Client: The target is aspartate kinase from Pseudomonadota, possibly a single domain of it: MAGAAGRRLSGETDLVTLIAAMRPVLHAARYRFETGHAAPPDAFAIIHEDEATTIIAPAPDGNWARISLSVHSSLSAVGLSAAIAKALADRGISANIVAGYYHDHIFVQWDKRHEAMSALHILSETKS

The starting minibinder is: VRLVPATAADVADHDNVAQLEEDDPLARLLPPGARPQFLYEDADGEEYLSYSRDGEIHWARVER

In silico complex, binder last:
Amino acid sequence: MAGAAGRRLSGETDLVTLIAAMRPVLHAARYRFETGHAAPPDAFAIIHEDEATTIIAPAPDGNWARISLSVHSSLSAVGLSAAIAKALADRGISANIVAGYYHDHIFVQWDKRHEAMSALHILSETKS
Amino acid sequence: VRLVPATAADVADHDNVAQLEEDDPLARLLPPGARPQFLYEDADGEEYLSYSRDGEIHWARVER
């Protein structure tokens, strides 16, 4: 198998490579999506919308799990989010994807977190 | 040791999860063509695992 010549600093763009190397990580904390007040210091994301500010943050009574992809994907990469959303949708799992500069993060319902991890594990192996 | 079929609902409340490695003794109990995925443990020490086979997810309880 041919080795890749050096990696570009802006992240990986090849879809087959991205899927094979995405290595999902399930975070232990529960998360909550909410609006309407100052973000806590441990907020994961703060999104300013016309109606209000959305806050995604750890919460002991939250109903969302966060799965992060360990691969560093380019913001210009095409197809990764679609493959993930399809793999989860095929199993009836809603996915809320947040693209970070370095990594993608997927929020799924807490009680679906293990099934989602299993589905992504299968996805990463079938594209090898 | 043997594996008893289980479902995703059986592991839904489990927080202690590790990757089940190919060389783990439990992986030797899997049916042909299966690939190990995860090992789950509840607060009472009950163990479950997941594996893939033919593109489908399977869960089992570990009965020691």

Consultant: Every structure and outcome here is computed, and none rests on a binding measurement.

Client: Round 1 makes the edits D13Q+E56M in the binder. What happens?

Consultant: D13, in a loop, only grazes the target's R113, and E56, on strand 5, only grazes its I122. The variant ranks about level with the start, which remains the working design. The new side chains make the same faint contacts, while the binder's V11 loses a backbone hydrogen bond to the target's H114. Neither negative charge appears to contribute much.

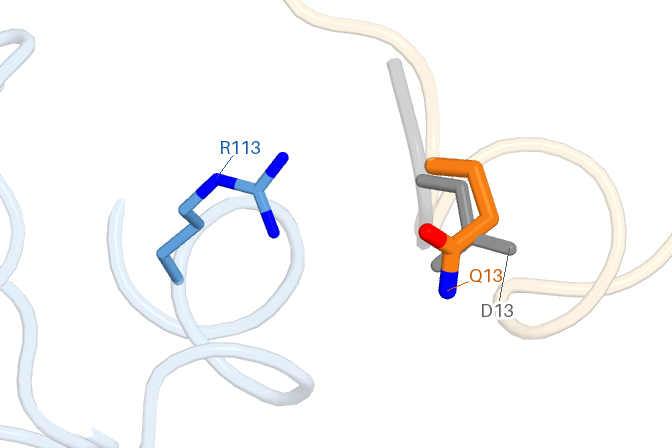
The binder's D13Q edit is shown beside the target's R113, with the old side chain gray, the new one orange and the target residue blue. Here and below, any dashes link polar atoms that lie close in one sampled model; the text follows the consensus of the predictions, so the two can differ.

Client: What about R35K+Q37L+F38L in round 2?

Consultant: All three sit on strand 3. R35 forms a salt bridge with the target's E125. Q37 hydrogen-bonds to the side chain and backbone of the target's S118 and rests against its H121, while F38 lies against the target's M117 and H121. This design ranks lower, and its position on the target is uncertain. Leucine can supply neither glutamine's hydrogen bonds nor phenylalanine's flat ring, so either loss could matter.

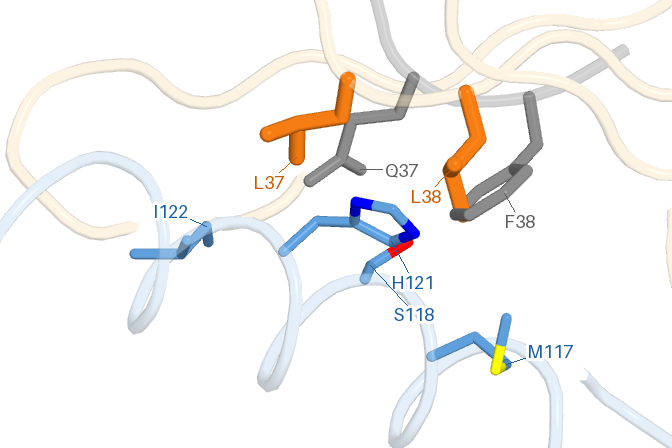
Q37L+F38L is shown with the target's M117, S118, H121 and I122.

Client: Round 3 is A8H+V11T. Where do those sit?

Consultant: On helix 1. A8 brushes the target's E115, and V11 leans on the target's H114 while also bonding to it through the backbone. The pair ranks lower, with no reliable placement to inspect. Threonine may be too polar for valine's spot, or histidine too bulky for alanine's.

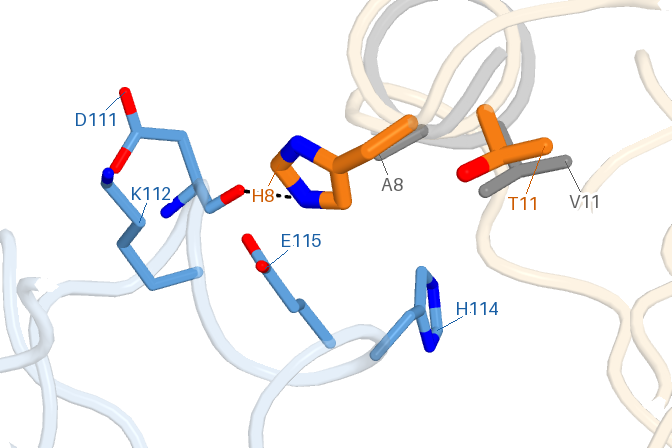
A8H+V11T appears near the target's D111, K112, H114 and E115.

Client: And round 4, A8S+Q37G+F38D?

Consultant: A8 lies at the edge of the target's E115, Q37 engages its S118 and H121, and F38 covers its M117 and H121. The result ranks far lower, and the model finds no convincing complex. Glycine removes a hydrogen-bonding side chain and tends to loosen strands, while aspartate puts a charge where a hydrophobic ring sat. Both plausibly hurt.

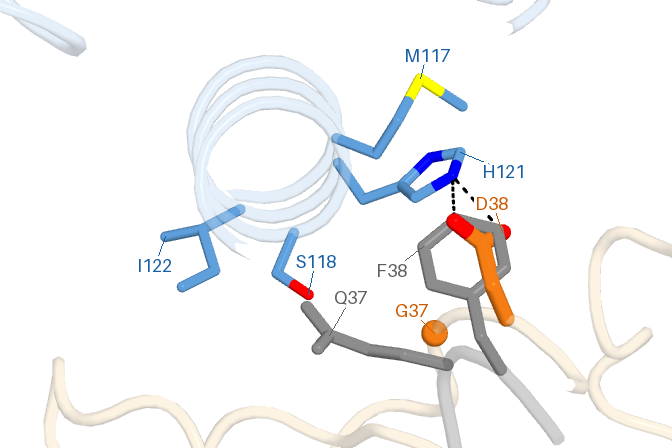
Q37G+F38D is drawn with the target's M117, S118, H121 and I122.

Client: How does V17H fare in round 5?

Consultant: V17, on strand 2, has only marginal contact with the target's H114. The ranking hardly moves, so the start is still the working design. The histidine reaches the target's L26, but the binder's V11 loses its backbone bond to H114. The gain and the loss may cancel.

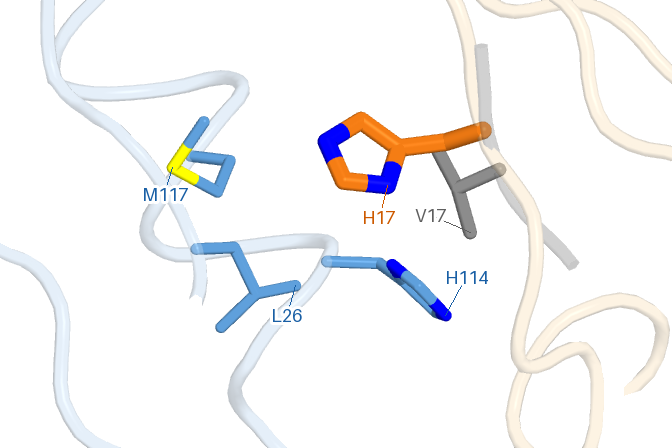
V17H is shown among the target's L26, H114 and M117.

Client: What does Q37H do in round 6?

Consultant: It replaces the strand 3 glutamine that bonds to the target's S118 and lies against both that serine and H121. The variant ranks higher and becomes the working design. H37 gives up the bond to the serine's backbone but keeps the one to its side chain, adds a hydrogen bond to the target's E125, and extends the packing to its I122. Histidine probably suits this stretch of target helix because its compact ring has two nitrogens, letting it link polar partners on either side while lying against the residues between.

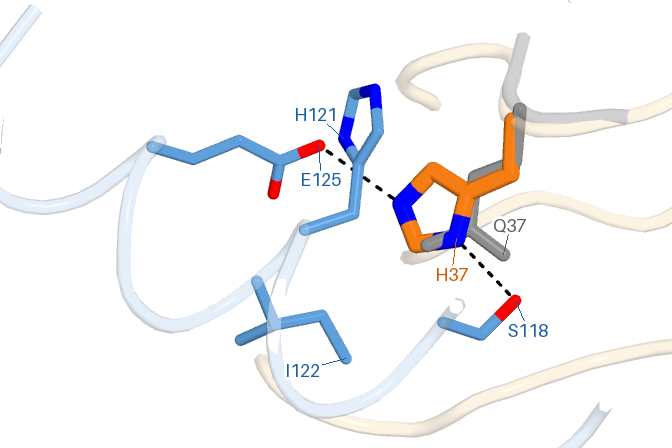
Q37H is drawn with the target's S118, H121, I122 and E125.

Client: Round 7 brings V11A+A12K. How does it compare?

Consultant: On helix 1, V11 meets the target's H114 with side chain and backbone, and A12 makes a backbone hydrogen bond to the target's R113. This one ranks far lower. K12 preserves that bond, but A11 scarcely reaches H114, and the binder's W59 comes away from the target's E115. Losing valine's bulk is a likely cause, although the lysine may share the blame.

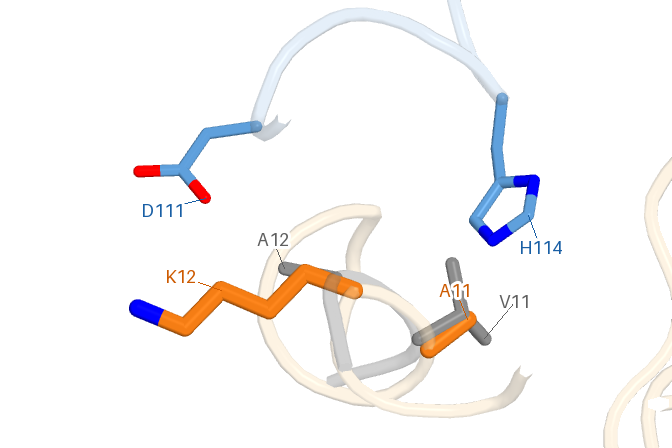
V11A+A12K appears with the target's D111 and H114.

Client: What comes of A8R+E56D in round 8?

Consultant: Both old residues are peripheral, A8 skimming the target's E115 and E56 its I122. The edits leave the design ranking lower. R8 gains a salt bridge with E115 but also approaches the target's positively charged K112, and D56 stays marginal. The binder's V17 settles against the target's H114, yet V11 loses its packing there, and the binder's A12 and H14 lose backbone bonds to the target's R113 and H114, respectively. The new salt bridge seems not to repay the disturbance around it.

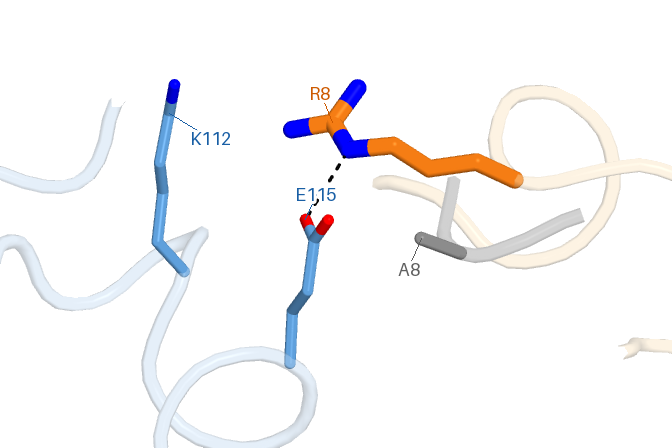
A8R is shown with the target's K112 and E115.

Client: And D13W+H37Q+S52H in round 9?

Consultant: D13 just reaches the target's R113, and H37 links its S118 and E125. S52, on strand 4, sits against the target's I122 and now also hydrogen-bonds to E125. The combination ranks far lower, without a trustworthy predicted complex. Undoing round 6 probably accounts for part of that, and the two larger side chains may add crowding.

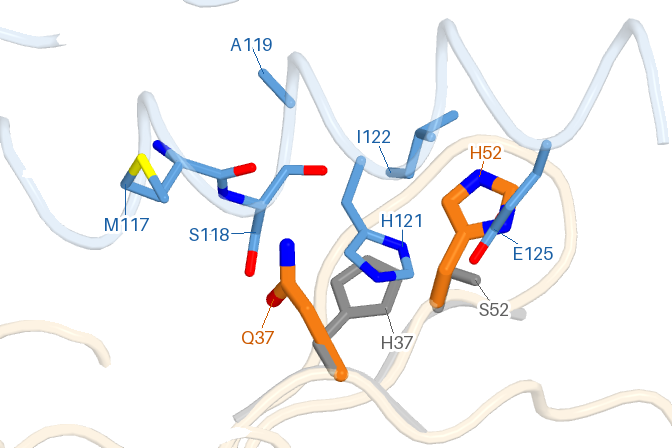
H37Q+S52H is laid onto the earlier design's pose, near the target's S118, H121, I122 and E125.

Client: Round 10 has P32D+H37F. What follows?

Consultant: P32 is a loop residue with no lasting target contact, while H37 bonds to the target's S118 and E125. The variant ranks far lower, and how it would sit on the target is unclear. Phenylalanine offers a ring but no nitrogens for those bonds, which may be the trouble. Removing proline could also make the loop floppier.

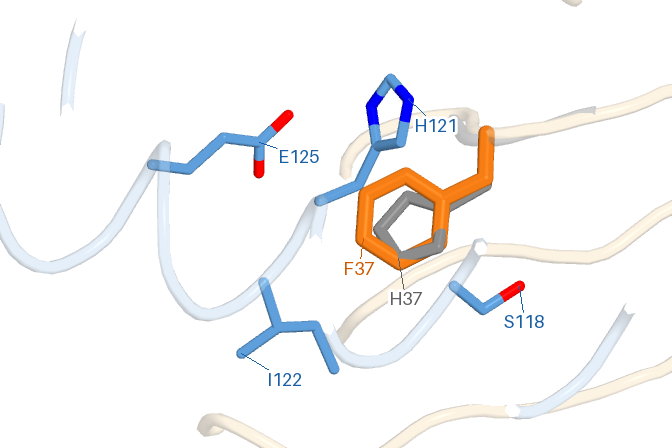
H37F is drawn beside the target's S118, H121, I122 and E125.

Client: What about W59Y in round 11?

Consultant: W59, on strand 5, rests against the target's E115. With tyrosine there, the design ranks lower. Y59 makes only glancing contact with the target's H114 and E115. As this edit stands alone, the loss belongs to it, presumably because the smaller ring cannot cover the surface that tryptophan does.

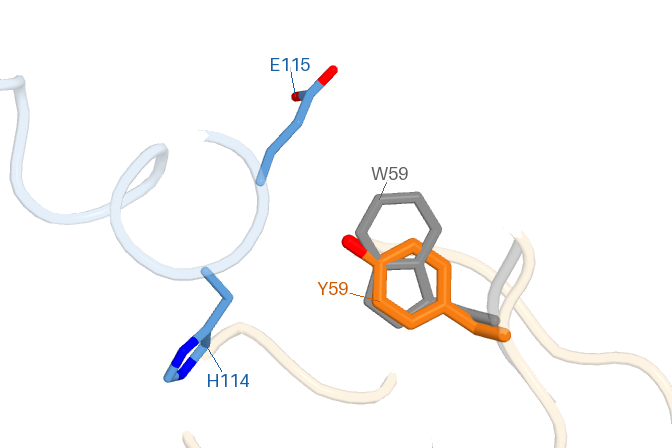
W59Y appears with the target's H114 and E115.

Client: Round 12 combines H14A+P32D+H37F. How does that go?

Consultant: The loop residue H14 bonds through its backbone to the target's R113 and H114. P32 has no steady partner, and H37 spans the target's S118 and E125. This ranks lower than the working design. A14 keeps both backbone bonds, D32 stays free of the target, and F37 packs without hydrogen bonding. The binder's R35 regains a salt bridge with E125, but its S52 loses the bond to that glutamate, and its D15 loses a salt bridge with R113. The missing polar contacts probably explain the drop. It is milder than in round 10, which differs only by lacking H14A, so alanine seems to help in this setting.

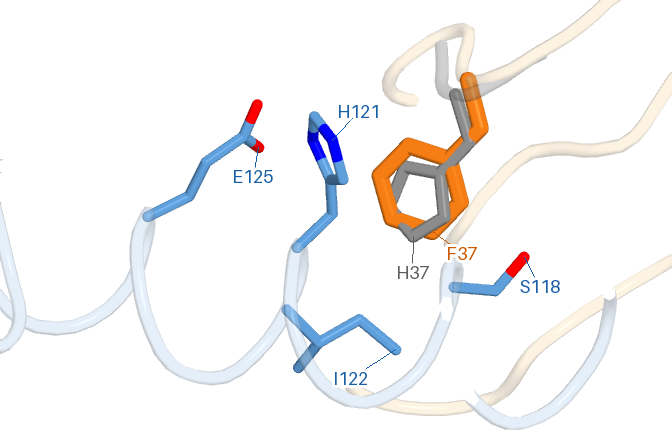
H37F is shown with the target's S118, H121, I122 and E125.

Client: How does round 13, H14L+Q19L+E21D, turn out?

Consultant: H14 has those backbone bonds to the target's R113 and H114. Q19, on strand 2, brushes the target's H121, and E21, in a loop, has no consistent contact. The trio ranks higher, and all three edits enter the working design. L14 keeps the same bonds, L19 remains marginal and D21 finds no partner, so the contacts do not explain the gain, and no single edit can take the credit.

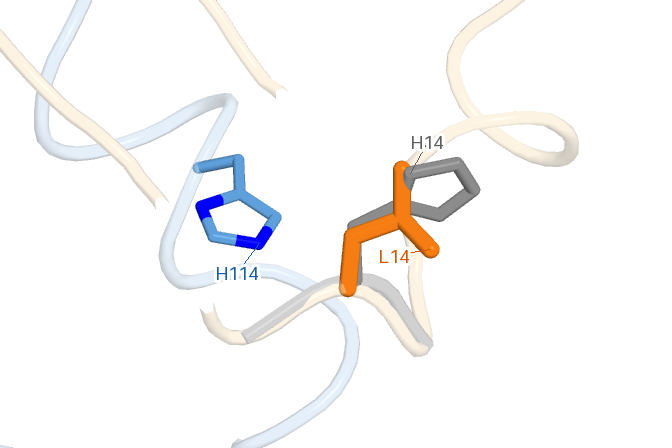
H14L is drawn next to the target's H114.

Client: And R35K+Y48W in round 14?

Consultant: In the working design, R35 lies against the target's E125 without a salt bridge, and Y48, on strand 4, makes no sustained target contact. Together the edits rank higher, and both are carried forward. K35 also lies against E125, and W48 stays out of the interface. The binder's I57 gains contact with the target's A119, while V11 loses its backbone bond to the target's H114. A small shift in how the binder sits may be responsible, arising from either edit.

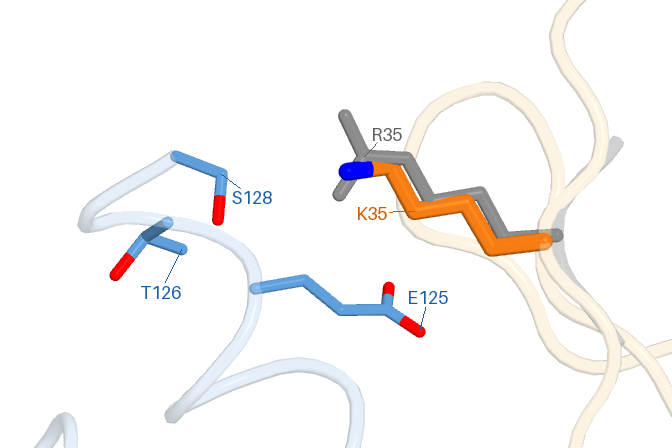
R35K appears with the target's E125, T126 and S128.

Client: Round 15 is A8N+V11L+G55Y. What changes?

Consultant: A8 now sits snugly against the target's E115 and V11 against its H114, while the loop residue G55 makes a backbone bond to the target's R91. The design ranks lower. Y55 keeps that bond and adds contact with the target's T126, but N8 and L11 meet the target only loosely. Helix 1 seems to fit less well with these larger side chains, though losing glycine's flexibility could also cost something.

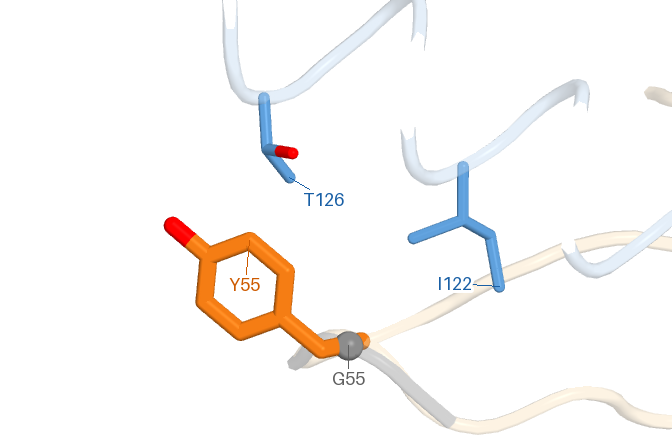
G55Y is shown near the target's I122 and T126.

Client: What does K35R+H37F give in round 16?

Consultant: K35 rests on the target's E125, and H37 hydrogen-bonds to that glutamate and the target's S118. The pair ranks far lower. R35 forms a salt bridge with E125, F37 lies against the target's S118, H121, I122 and E125, and the binder's W59 picks up the target's H114. Those contacts apparently cannot replace histidine's hydrogen bonds. Every variant with F37 so far ranks lower, although none carries that edit alone.

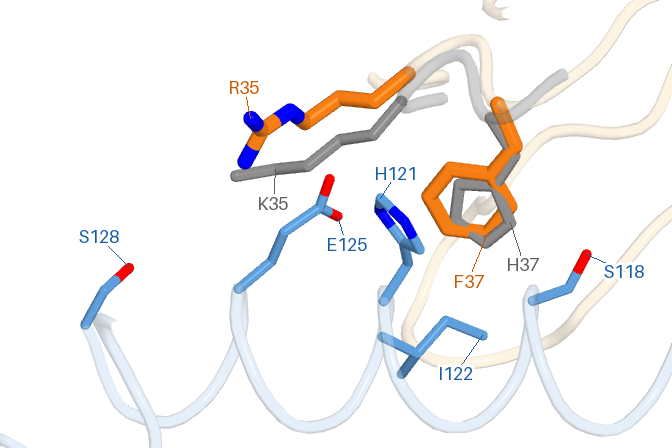
K35R+H37F is drawn with the target's S118, H121, I122, E125 and S128.

Client: How about V11H+D15Y+W59R in round 17?

Consultant: V11 leans on the target's H114, the loop residue D15 forms a salt bridge with its R113, and W59 covers its E115. The variant ranks far lower and cannot be placed with any confidence. Tyrosine lacks the charge for that bridge, and two hydrophobic side chains turn polar, so several neighboring contacts may fail together.

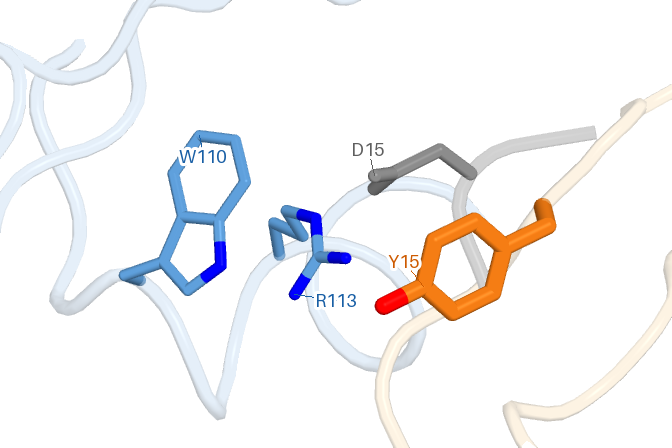
D15Y is laid onto the earlier design's pose, beside the target's W110 and R113.

Client: Which design is best overall?

Consultant: The working design from round 14, carrying H14L+Q19L+E21D+R35K+Q37H+Y48W. It ranks far higher than the start, and its interface is predicted with confidence.

Its sequence is: VRLVPATAADVADLDNVALLDEDDPLARLLPPGAKPHFLYEDADGEEWLSYSRDGEIHWARVER

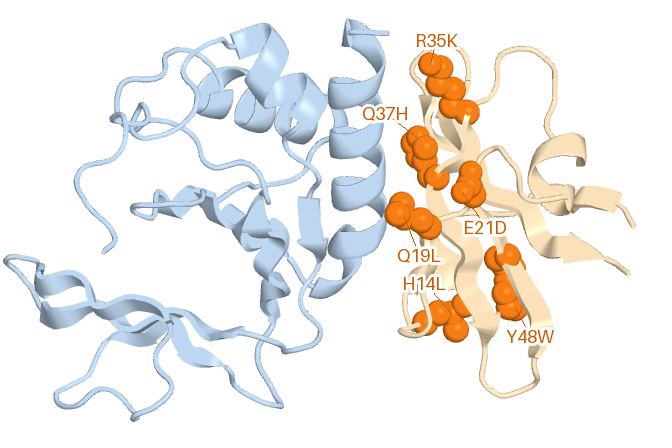
The whole final complex has the target in pale blue and the binder in pale orange, with side chains that differ from the start as orange spheres.

Client: So what does this target want from a binder?

Consultant: The predictions favor a binder that follows the target's helix from R113 to E125. The clearest preference is for histidine at binder position 37, which hydrogen-bonds to the target's S118 and E125 while packing against its H121 and I122. Around it, the binder's small polar S52 also bonds to E125, and its K35 lies alongside. Its aromatic F38 covers the target's M117 and H121, though no edit tests these three individually.

Toward the other end, the predictions favor the binder's small A8 and broad W59 against the target's E115, its compact hydrophobic V11 against the target's H114, and its acidic D15 opposite the target's R113. Of these, only W59 is tested alone. Binder positions 12, 14 and 55 contribute backbone bonds that survive side-chain changes, and the unedited Y40 and I57 add further packing.

The predictions disfavor combinations that strip hydrogen bonding from position 37, replace the ring at 38, enlarge position 8, or change the size or polarity of position 11. They also disfavor tyrosine's smaller ring at 59, and new salt bridges that come with a loss of existing packing or hydrogen bonds.